Mutation trials on a minibinder for a Paenibacillus phage ABA sandwich domain

The target is a phage ABA sandwich domain-containing protein from Paenibacillus.

Target sequence: MNTADIYEKWERLNPQERDAWVATEVMGWRKVSRPGGGGGYVGWQDETGRVVAIENDCTMHTGPSDWFRPSRNIKSAWIIVEKSREWGGIEMGCFSSWNTVNTYDRASRPVQVTNDSAAEAICLAAIIARCSDICVE

Starting binder sequence: SDTYRLFFFNLSGFVERDSDDTVVIRDPRTNERDPLRVPLNPDGSVDLSPEEFEQFLDIVDLDELPPDFDFIIRLED

The two are predicted to dock like this:
Amino acid sequence: MNTADIYEKWERLNPQERDAWVATEVMGWRKVSRPGGGGGYVGWQDETGRVVAIENDCTMHTGPSDWFRPSRNIKSAWIIVEKSREWGGIEMGCFSSWNTVNTYDRASRPVQVTNDSAAEAICLAAIIARCSDICVE
Amino acid sequence: SDTYRLFFFNLSGFVERDSDDTVVIRDPRTNERDPLRVPLNPDGSVDLSPEEFEQFLDIVDLDELPPDFDFIIRLED
Repeated sequence: MNTADIYEKWERLNPQERDAWVATEVMGWRKVSRPGGGGGYVGWQDETGRVVAIENDCTMHTGPSDWFRPSRNIKSAWIIVEKSREWGGIEMGCFSSWNTVNTYDRASRPVQVTNDSAAEAICLAAIIARCSDICVE
Repeated sequence: SDTYRLFFFNLSGFVERDSDDTVVIRDPRTNERDPLRVPLNPDGSVDLSPEEFEQFLDIVDLDELPPDFDFIIRLED
């Protein structure tokens, strides 16, 4: 996918689908379901097998209580910023009418995203950084 | 745990110097949250621990910044 394809897909997705895209492709998590009539939930499992976040509204579970909603919640999006230390980090400029997020893709090319939403800017920059095609010149 | 370094370009009443080497970060429009008091670095930046950064995000709504409140957040190792 090139950058334009990523923006087009992002615009088509609902917030939950955007969050799942980040969880799978940026965080490397796997969606897991706990069966049960009164206590079921959908969560995100990291590479160690631990359930580290909740996807849907589940009030009766023994796992983590924190929701992963990075496209709409800045505290969730900040988990991505911390993850970005693995690929060179994120720097963020916060302004009254827009946010800029700067990072690097897998070919070490600069990535900059501007968005009214700080959370969306972080998500998009991370997706571009991890999912954009490596272009060989 | 890593820190966050913030560089402020415009303060908009949210950041006030408390002394020569300390700043106070608060929402000037309400008293509902405790202010965050942190050391001021010689270059004019501040460093926030993860816990302090979480408090900063409770004070400052990144989706509704007031006019002329501009800053950069940088991860520090």

All structures and binding outcomes here are computer predictions, not laboratory measurements.

The first trial changes the binder's Pro42 to Glu, and predicted binding stays about the same. Position 42 lies in a loop, and neither residue makes steady contact with the target, so the new negative charge has no apparent partner there. The starting design remains the parent, meaning the best design so far and the one on which the next mutation is made.

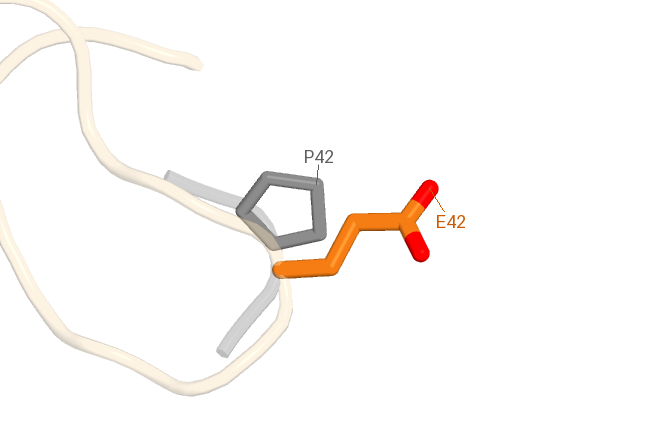
Pro42 to Glu, with no target residue near enough to draw; close-ups show the old side chain in gray, the new one in orange and target residues in blue. Only one of the repeated predictions is pictured each time, with dashes for its possible hydrogen bonds; the text goes by what most predictions agree on, which may be fewer bonds.

Mutating Pro67 to His also makes no real difference to predicted binding. This binder loop residue only grazes the target's Ser96. Histidine can donate and accept hydrogen bonds, but here it makes the same glancing contact as proline, and the parent keeps Pro67.

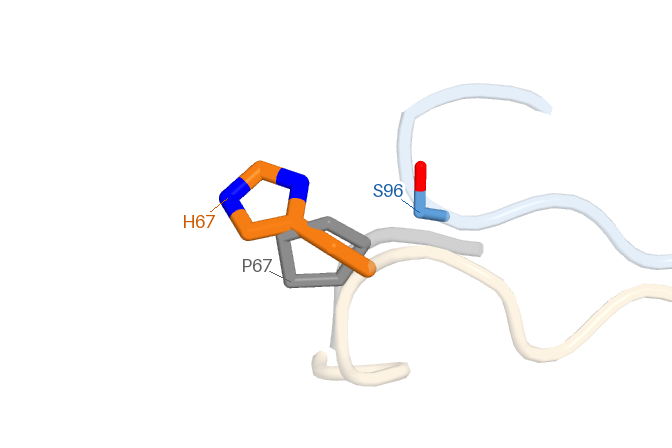
Pro67 to His, with the target's Ser96.

Next is Asp58 to Glu, which is predicted to leave binding essentially unchanged. Asp58, in the binder's first helix, forms a salt bridge with the target's Lys75. Glutamate carries the same charge one carbon farther out and finds no steady contact. Losing the bridge costs nothing noticeable, which suggests that it contributes little. The mutation is not kept.

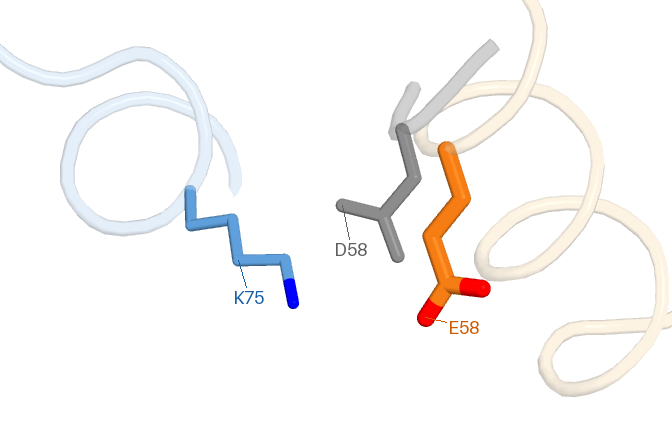
Asp58 to Glu, with the target's Lys75.

With Arg74 to Tyr, predicted binding is again level with the parent. Arg74 sits in the binder's last strand and forms a salt bridge with the target's Glu91. Tyrosine hydrogen bonds to that glutamate and packs against it, apparently a fair exchange for the charge pair. Arg74 stays.

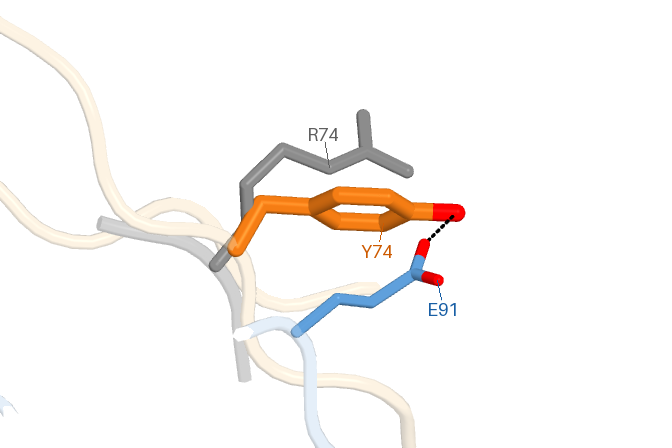
Arg74 to Tyr, with the target's Glu91.

Changing Asp70 to Glu has no appreciable effect on predicted binding. In the same binder strand, either acid rests against the target's Phe95. The charge and the contact are preserved, and the extra length seems to offer nothing, so the parent is unchanged.

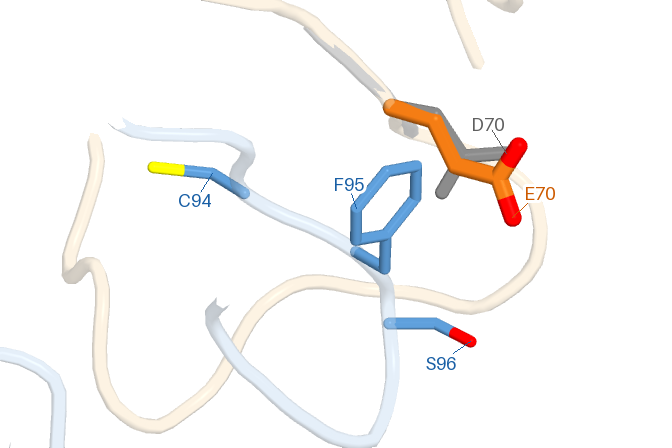
Asp70 to Glu, with the target's Cys94, Phe95 and Ser96.

Tyr4 to Lys is predicted to impair binding. From the binder's first strand, Tyr4 packs on Trp78 and hydrogen bonds to both Trp78 and Glu82 in a target helix. Lysine still lies against Trp78 and makes a salt bridge with Glu82, but the hydrogen bond to the tryptophan is gone. A flexible chain with a complementary charge seems a poor substitute for a rigid ring with a polar tip, and Tyr4 is retained.

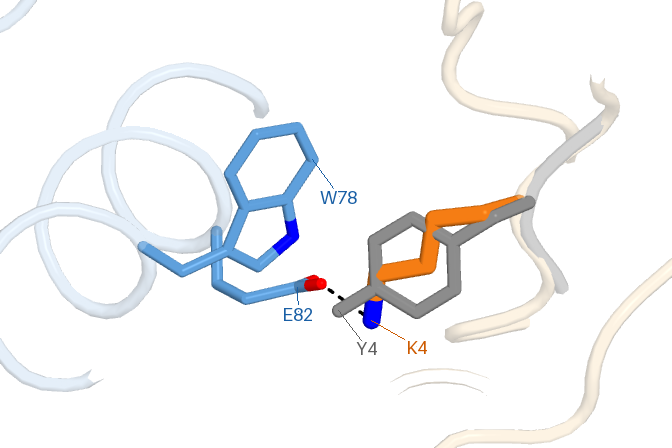
Tyr4 to Lys, with the target's Trp78 and Glu82.

The next trial, Pro66 to Val, is predicted to boost binding greatly. Both residues only brush the target's Ser96, so the direct contact of this loop position does not explain the gain. The changes come elsewhere. The binder's Asp63 now packs on the target's Asn73 and hydrogen bonds to the backbone of its Ile74, and the binder's Glu54 forms a salt bridge with the target's Lys75. Meanwhile the binder's Leu65 leaves the target's Cys94 and Phe95.

Proline's ring restricts the backbone, so replacing it may let the loop settle into a better position. This variant becomes the parent.

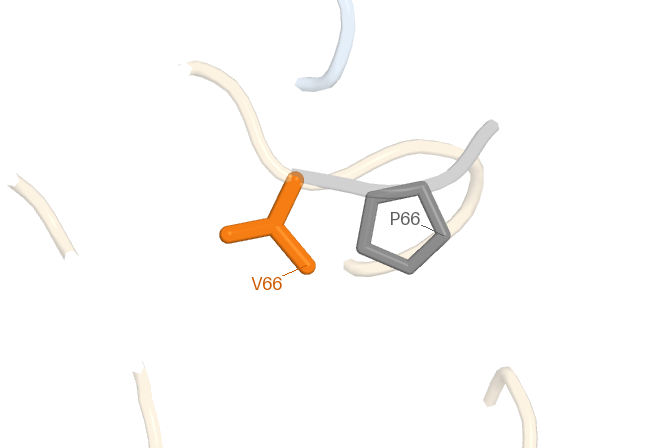
Pro66 to Val, with no target residue near enough to draw.

On the new parent, Val66 to Glu is predicted to diminish binding. Glutamate has just as little contact with the target's Ser96, but its neighbors shift. The binder's Asp63 gives up the target's Asn73 and Ile74 to hydrogen bond with the backbone of Ala118. The binder's Leu62 also reaches Ala118, its Leu65 returns to Cys94, and its Leu57 comes off Lys75. Simply lacking proline is therefore not the whole story; valine's branched, nonpolar side chain may favor a loop shape that glutamate does not. Val66 stays.

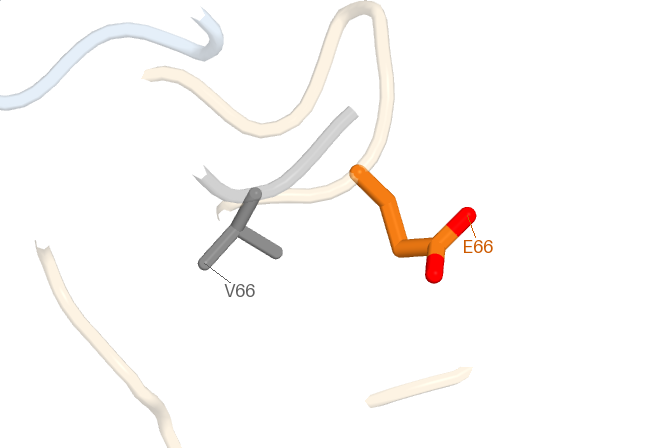
Val66 to Glu, with the old binder laid onto the new pose and no target residue near enough to draw.

Replacing Pro67 with Leu is predicted to impair binding severely. The faint contact with the target's Ser96 is unchanged, but the binder's Leu65 loses the packing it has in the parent on the target's Trp98 and Asp116, and the binder's Leu57 loses Lys75. The effect appears to be indirect, perhaps through loop shape. Histidine was tolerated here while position 66 was still proline, so the cost could reflect leucine itself or the loss of both prolines. The parent keeps Pro67.

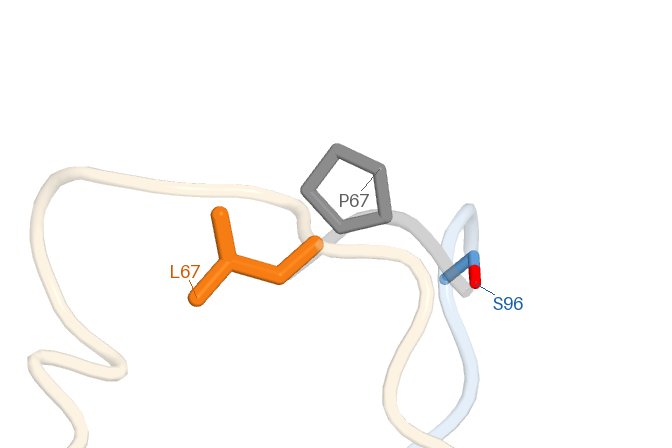
Pro67 to Leu, with the target's Ser96.

Ile73 to Phe is predicted to diminish binding sharply. Ile73 belongs to the binder's last strand, where its backbone hydrogen bonds to that of Met92 in a target strand while its side chain packs on Trp78. Phenylalanine keeps both interactions and adds packing on Met92. The binder's Leu57 trades the target's Lys75 for Trp78 and its Arg74 packs on Glu91, but its Glu54 loses the bridge to Lys75 and its Leu65 comes off Trp98. The ring is probably too bulky to fit without displacing other parts of the binder, and the mutation is dropped.

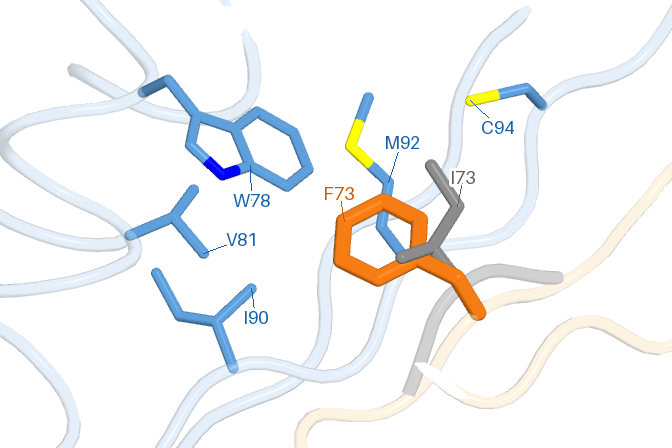
Ile73 to Phe, with the target's Trp78, Val81, Ile90, Met92 and Cys94.

For Tyr4 to Phe, the prediction is impaired binding. This mutation removes only the hydroxyl. The ring packs on the target's Trp78 and Glu82 but can hydrogen bond to neither. The binder's Thr3 gains a backbone hydrogen bond to the target's Arg85, while the bridge from its Glu54 to Lys75 is lost. Taken with the lysine result, this suggests that the site wants both the ring and its hydroxyl, so Tyr4 stays.

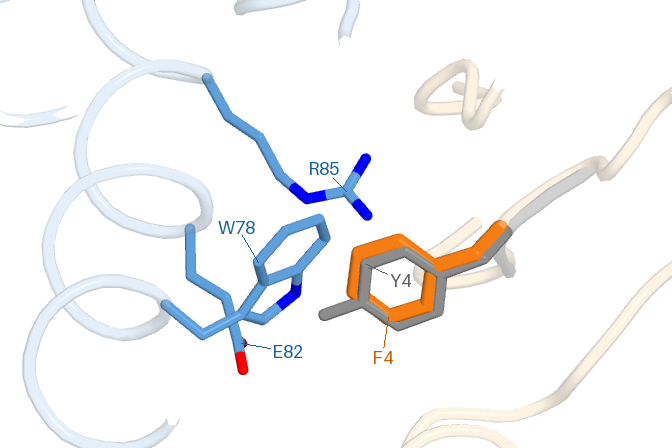
Tyr4 to Phe, with the target's Trp78, Glu82 and Arg85.

Swapping Leu62 for Ile is predicted to impair binding substantially. Leu62, in the binder loop after the first helix, packs on the target's Ile74 and Cys94. Isoleucine touches these and also Met92 and Ala118, yet the neighboring binder residue Asp63 loses its hold on the target's Asn73 and Ile74, and the binder's Glu54 loses Lys75. Isoleucine branches closer to the backbone than leucine, which may push the loop out of place. Leu62 is retained.

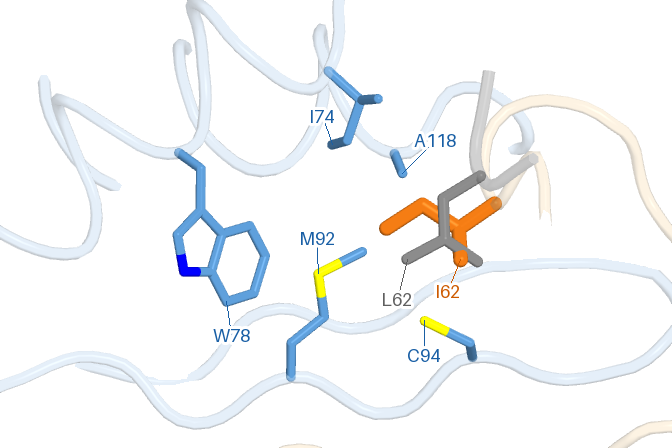
Leu62 to Ile, with the target's Ile74, Trp78, Met92, Cys94 and Ala118.

Ile72 to Leu leaves predicted binding about where it was. Both residues pack on the target's Glu91 from the binder's last strand. Side chains alternate faces along a strand, so this one points away from the side occupied by Ile73, and its contact seems less demanding about shape. The parent keeps Ile72.

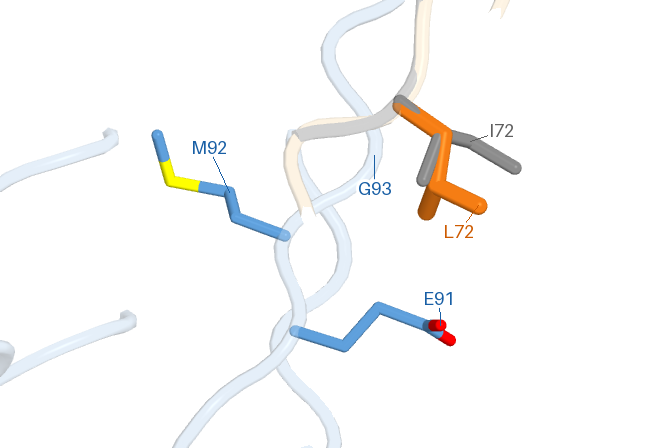
Ile72 to Leu, with the target's Glu91, Met92 and Gly93.

Mutating Ile73 to Pro is predicted to diminish binding drastically. The variant cannot be placed on the target with confidence, so its contacts are unknown. Proline lacks a backbone amide hydrogen and fits poorly within strands, so it plausibly disrupts the pairing with the target's Met92, besides removing the isoleucine that packs on Trp78. It is not carried forward.

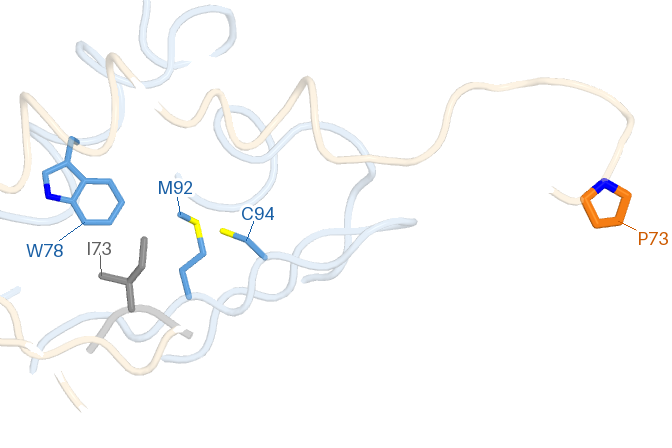
Ile73 to Pro, with the variant laid onto the parent's pose beside the target's Trp78, Met92 and Cys94.

Tyr4 to Gln is predicted to impair binding heavily. Glutamine packs on the target's Trp78 and hydrogen bonds to Glu82, but lacks tyrosine's hydrogen bond to Trp78 and its broad aromatic face. It may fare worse than lysine or phenylalanine because it has neither the charge of one nor the ring of the other. The parent still has Tyr4.

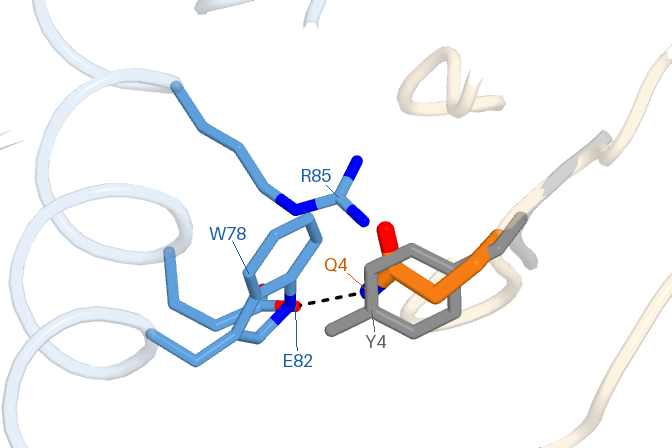
Tyr4 to Gln, with the target's Trp78, Glu82 and Arg85.

Putting Tyr in place of Ile73 is predicted to diminish binding by a wide margin. No reliable binding arrangement emerges, so any explanation is tentative. Tyrosine has the bulk of phenylalanine plus a hydroxyl that needs a polar partner, an unlikely fit for the space isoleucine fills against the target's Trp78. Ile73 stays.

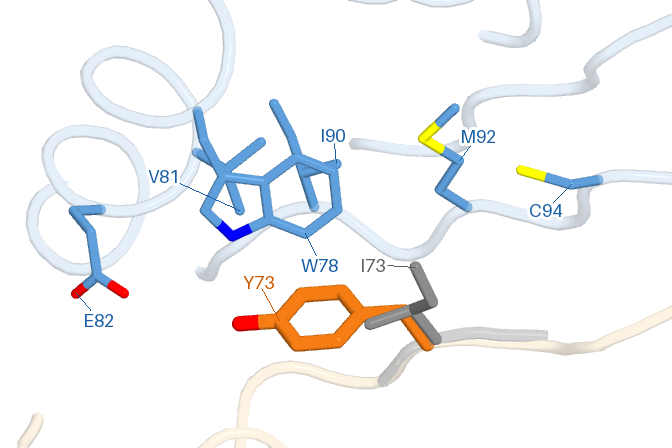
Ile73 to Tyr, with the target's Trp78, Val81, Glu82, Ile90, Met92 and Cys94.

Phe53 to Met is predicted to improve binding. Both residues pack on the target's Trp78 from the binder's first helix. With methionine, the binder's Leu57, one turn along, also reaches Trp78, and its Thr3 gains a backbone hydrogen bond to the target's Arg85, although its Glu54 loses the salt bridge with Lys75. The slimmer, more flexible side chain may let the helix fit more snugly around the tryptophan. This variant, carrying Val66 and Met53, becomes the parent.

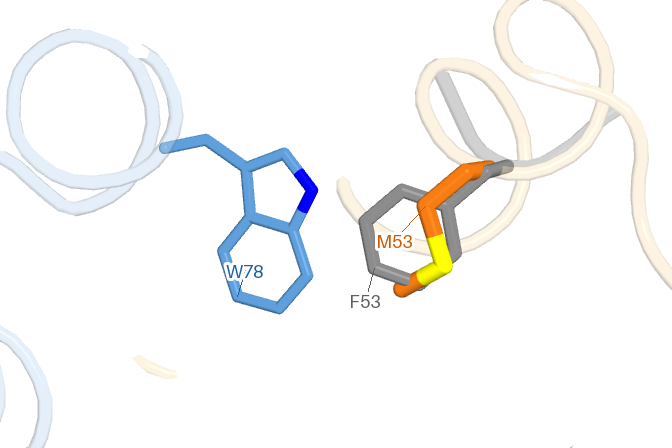
Phe53 to Met, with the target's Trp78.

Shortening Leu57 to Ala is predicted to impair binding. Leucine packs on the target's Lys75 and Trp78, whereas alanine makes no steady contact. The binder's Leu62 also loses the target's Cys94, and its Asp63 loses Asn73. In return, the binder's Arg74 packs on Glu91 and its Asp2 forms a salt bridge with Arg85, though close to the like-charged Glu82. These gains apparently cannot replace the nonpolar packing, and Leu57 is kept.

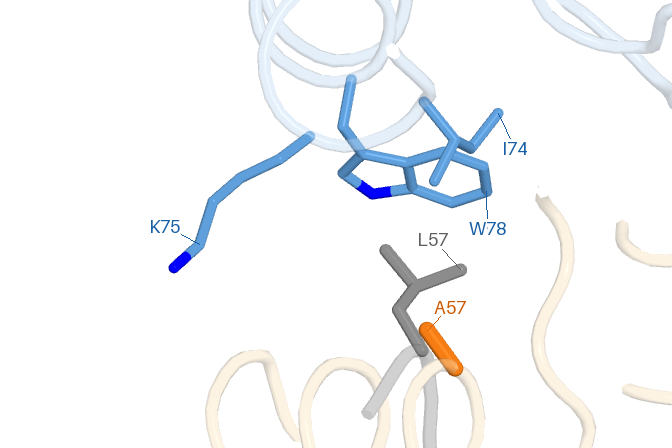
Leu57 to Ala, with the target's Ile74, Lys75 and Trp78.

Changing Glu54 to Tyr neither helps nor hurts predicted binding appreciably. In this parent the helix residue Glu54 is only just in reach of the target's Lys75. Tyrosine packs on Lys75 and Trp78, but the binder's Leu57 loses its own contact with Lys75, so the gain and loss may cancel. The parent stands.

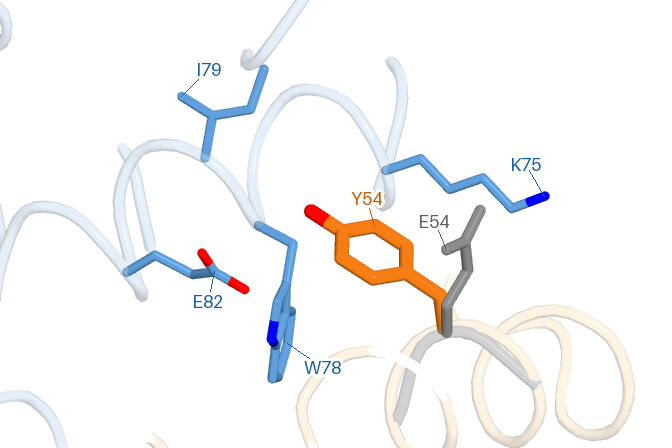
Glu54 to Tyr, with the target's Lys75, Trp78, Ile79 and Glu82.

The best design overall carries Pro66 to Val and Phe53 to Met. It is predicted to bind far better than the starting design, with a confidently modelled interface.

Final binder sequence: SDTYRLFFFNLSGFVERDSDDTVVIRDPRTNERDPLRVPLNPDGSVDLSPEEMEQFLDIVDLDELVPDFDFIIRLED

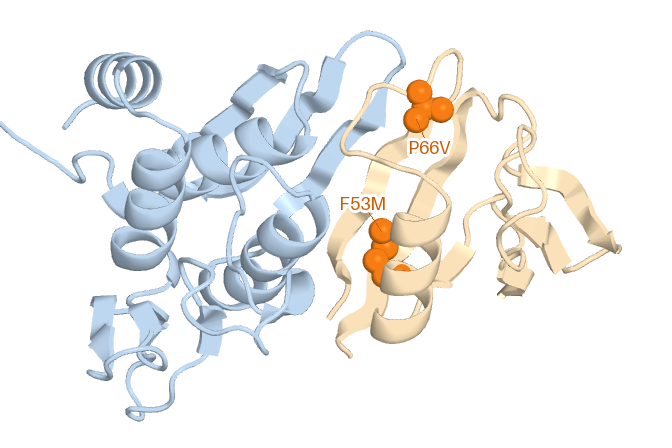
The final complex, with the target in pale blue, the binder in pale orange and the side chains that differ from the start as orange spheres.

The predictions favor a binder that surrounds the target's Trp78 with well-fitted side chains. Binder position 4 does best as tyrosine, packing on the tryptophan and hydrogen bonding to it and to Glu82. Position 53 prefers flexible methionine to phenylalanine, position 57 wants leucine's reach, and position 73 suits compact, branched isoleucine. The binder's Phe71 and Ile73 also pair through their backbones with the target's Cys94 and Met92, while its Leu75 packs on the target's Val81 and Arg85.

In the binder's loop, the predictions favor Leu62 against the target's Ile74 and Cys94, followed by Val66 and Pro67. Those last two hardly touch the target but appear to help position the binder's Asp63 at the target's Asn73 and Ile74, and its Leu65 at Trp98 and Asp116. Binder positions 42, 54, 58, 70, 72 and 74 tolerate the substitutions tried, even where a salt bridge is lost.

The changes to avoid, going by these predictions, are an aromatic ring or proline at 73, lysine, phenylalanine or glutamine at 4, alanine at 57, isoleucine at 62, proline or glutamate at 66, and leucine at 67 next to Val66. A side chain that touches more of this target is not necessarily favored, particularly when its neighbors lose their own contacts.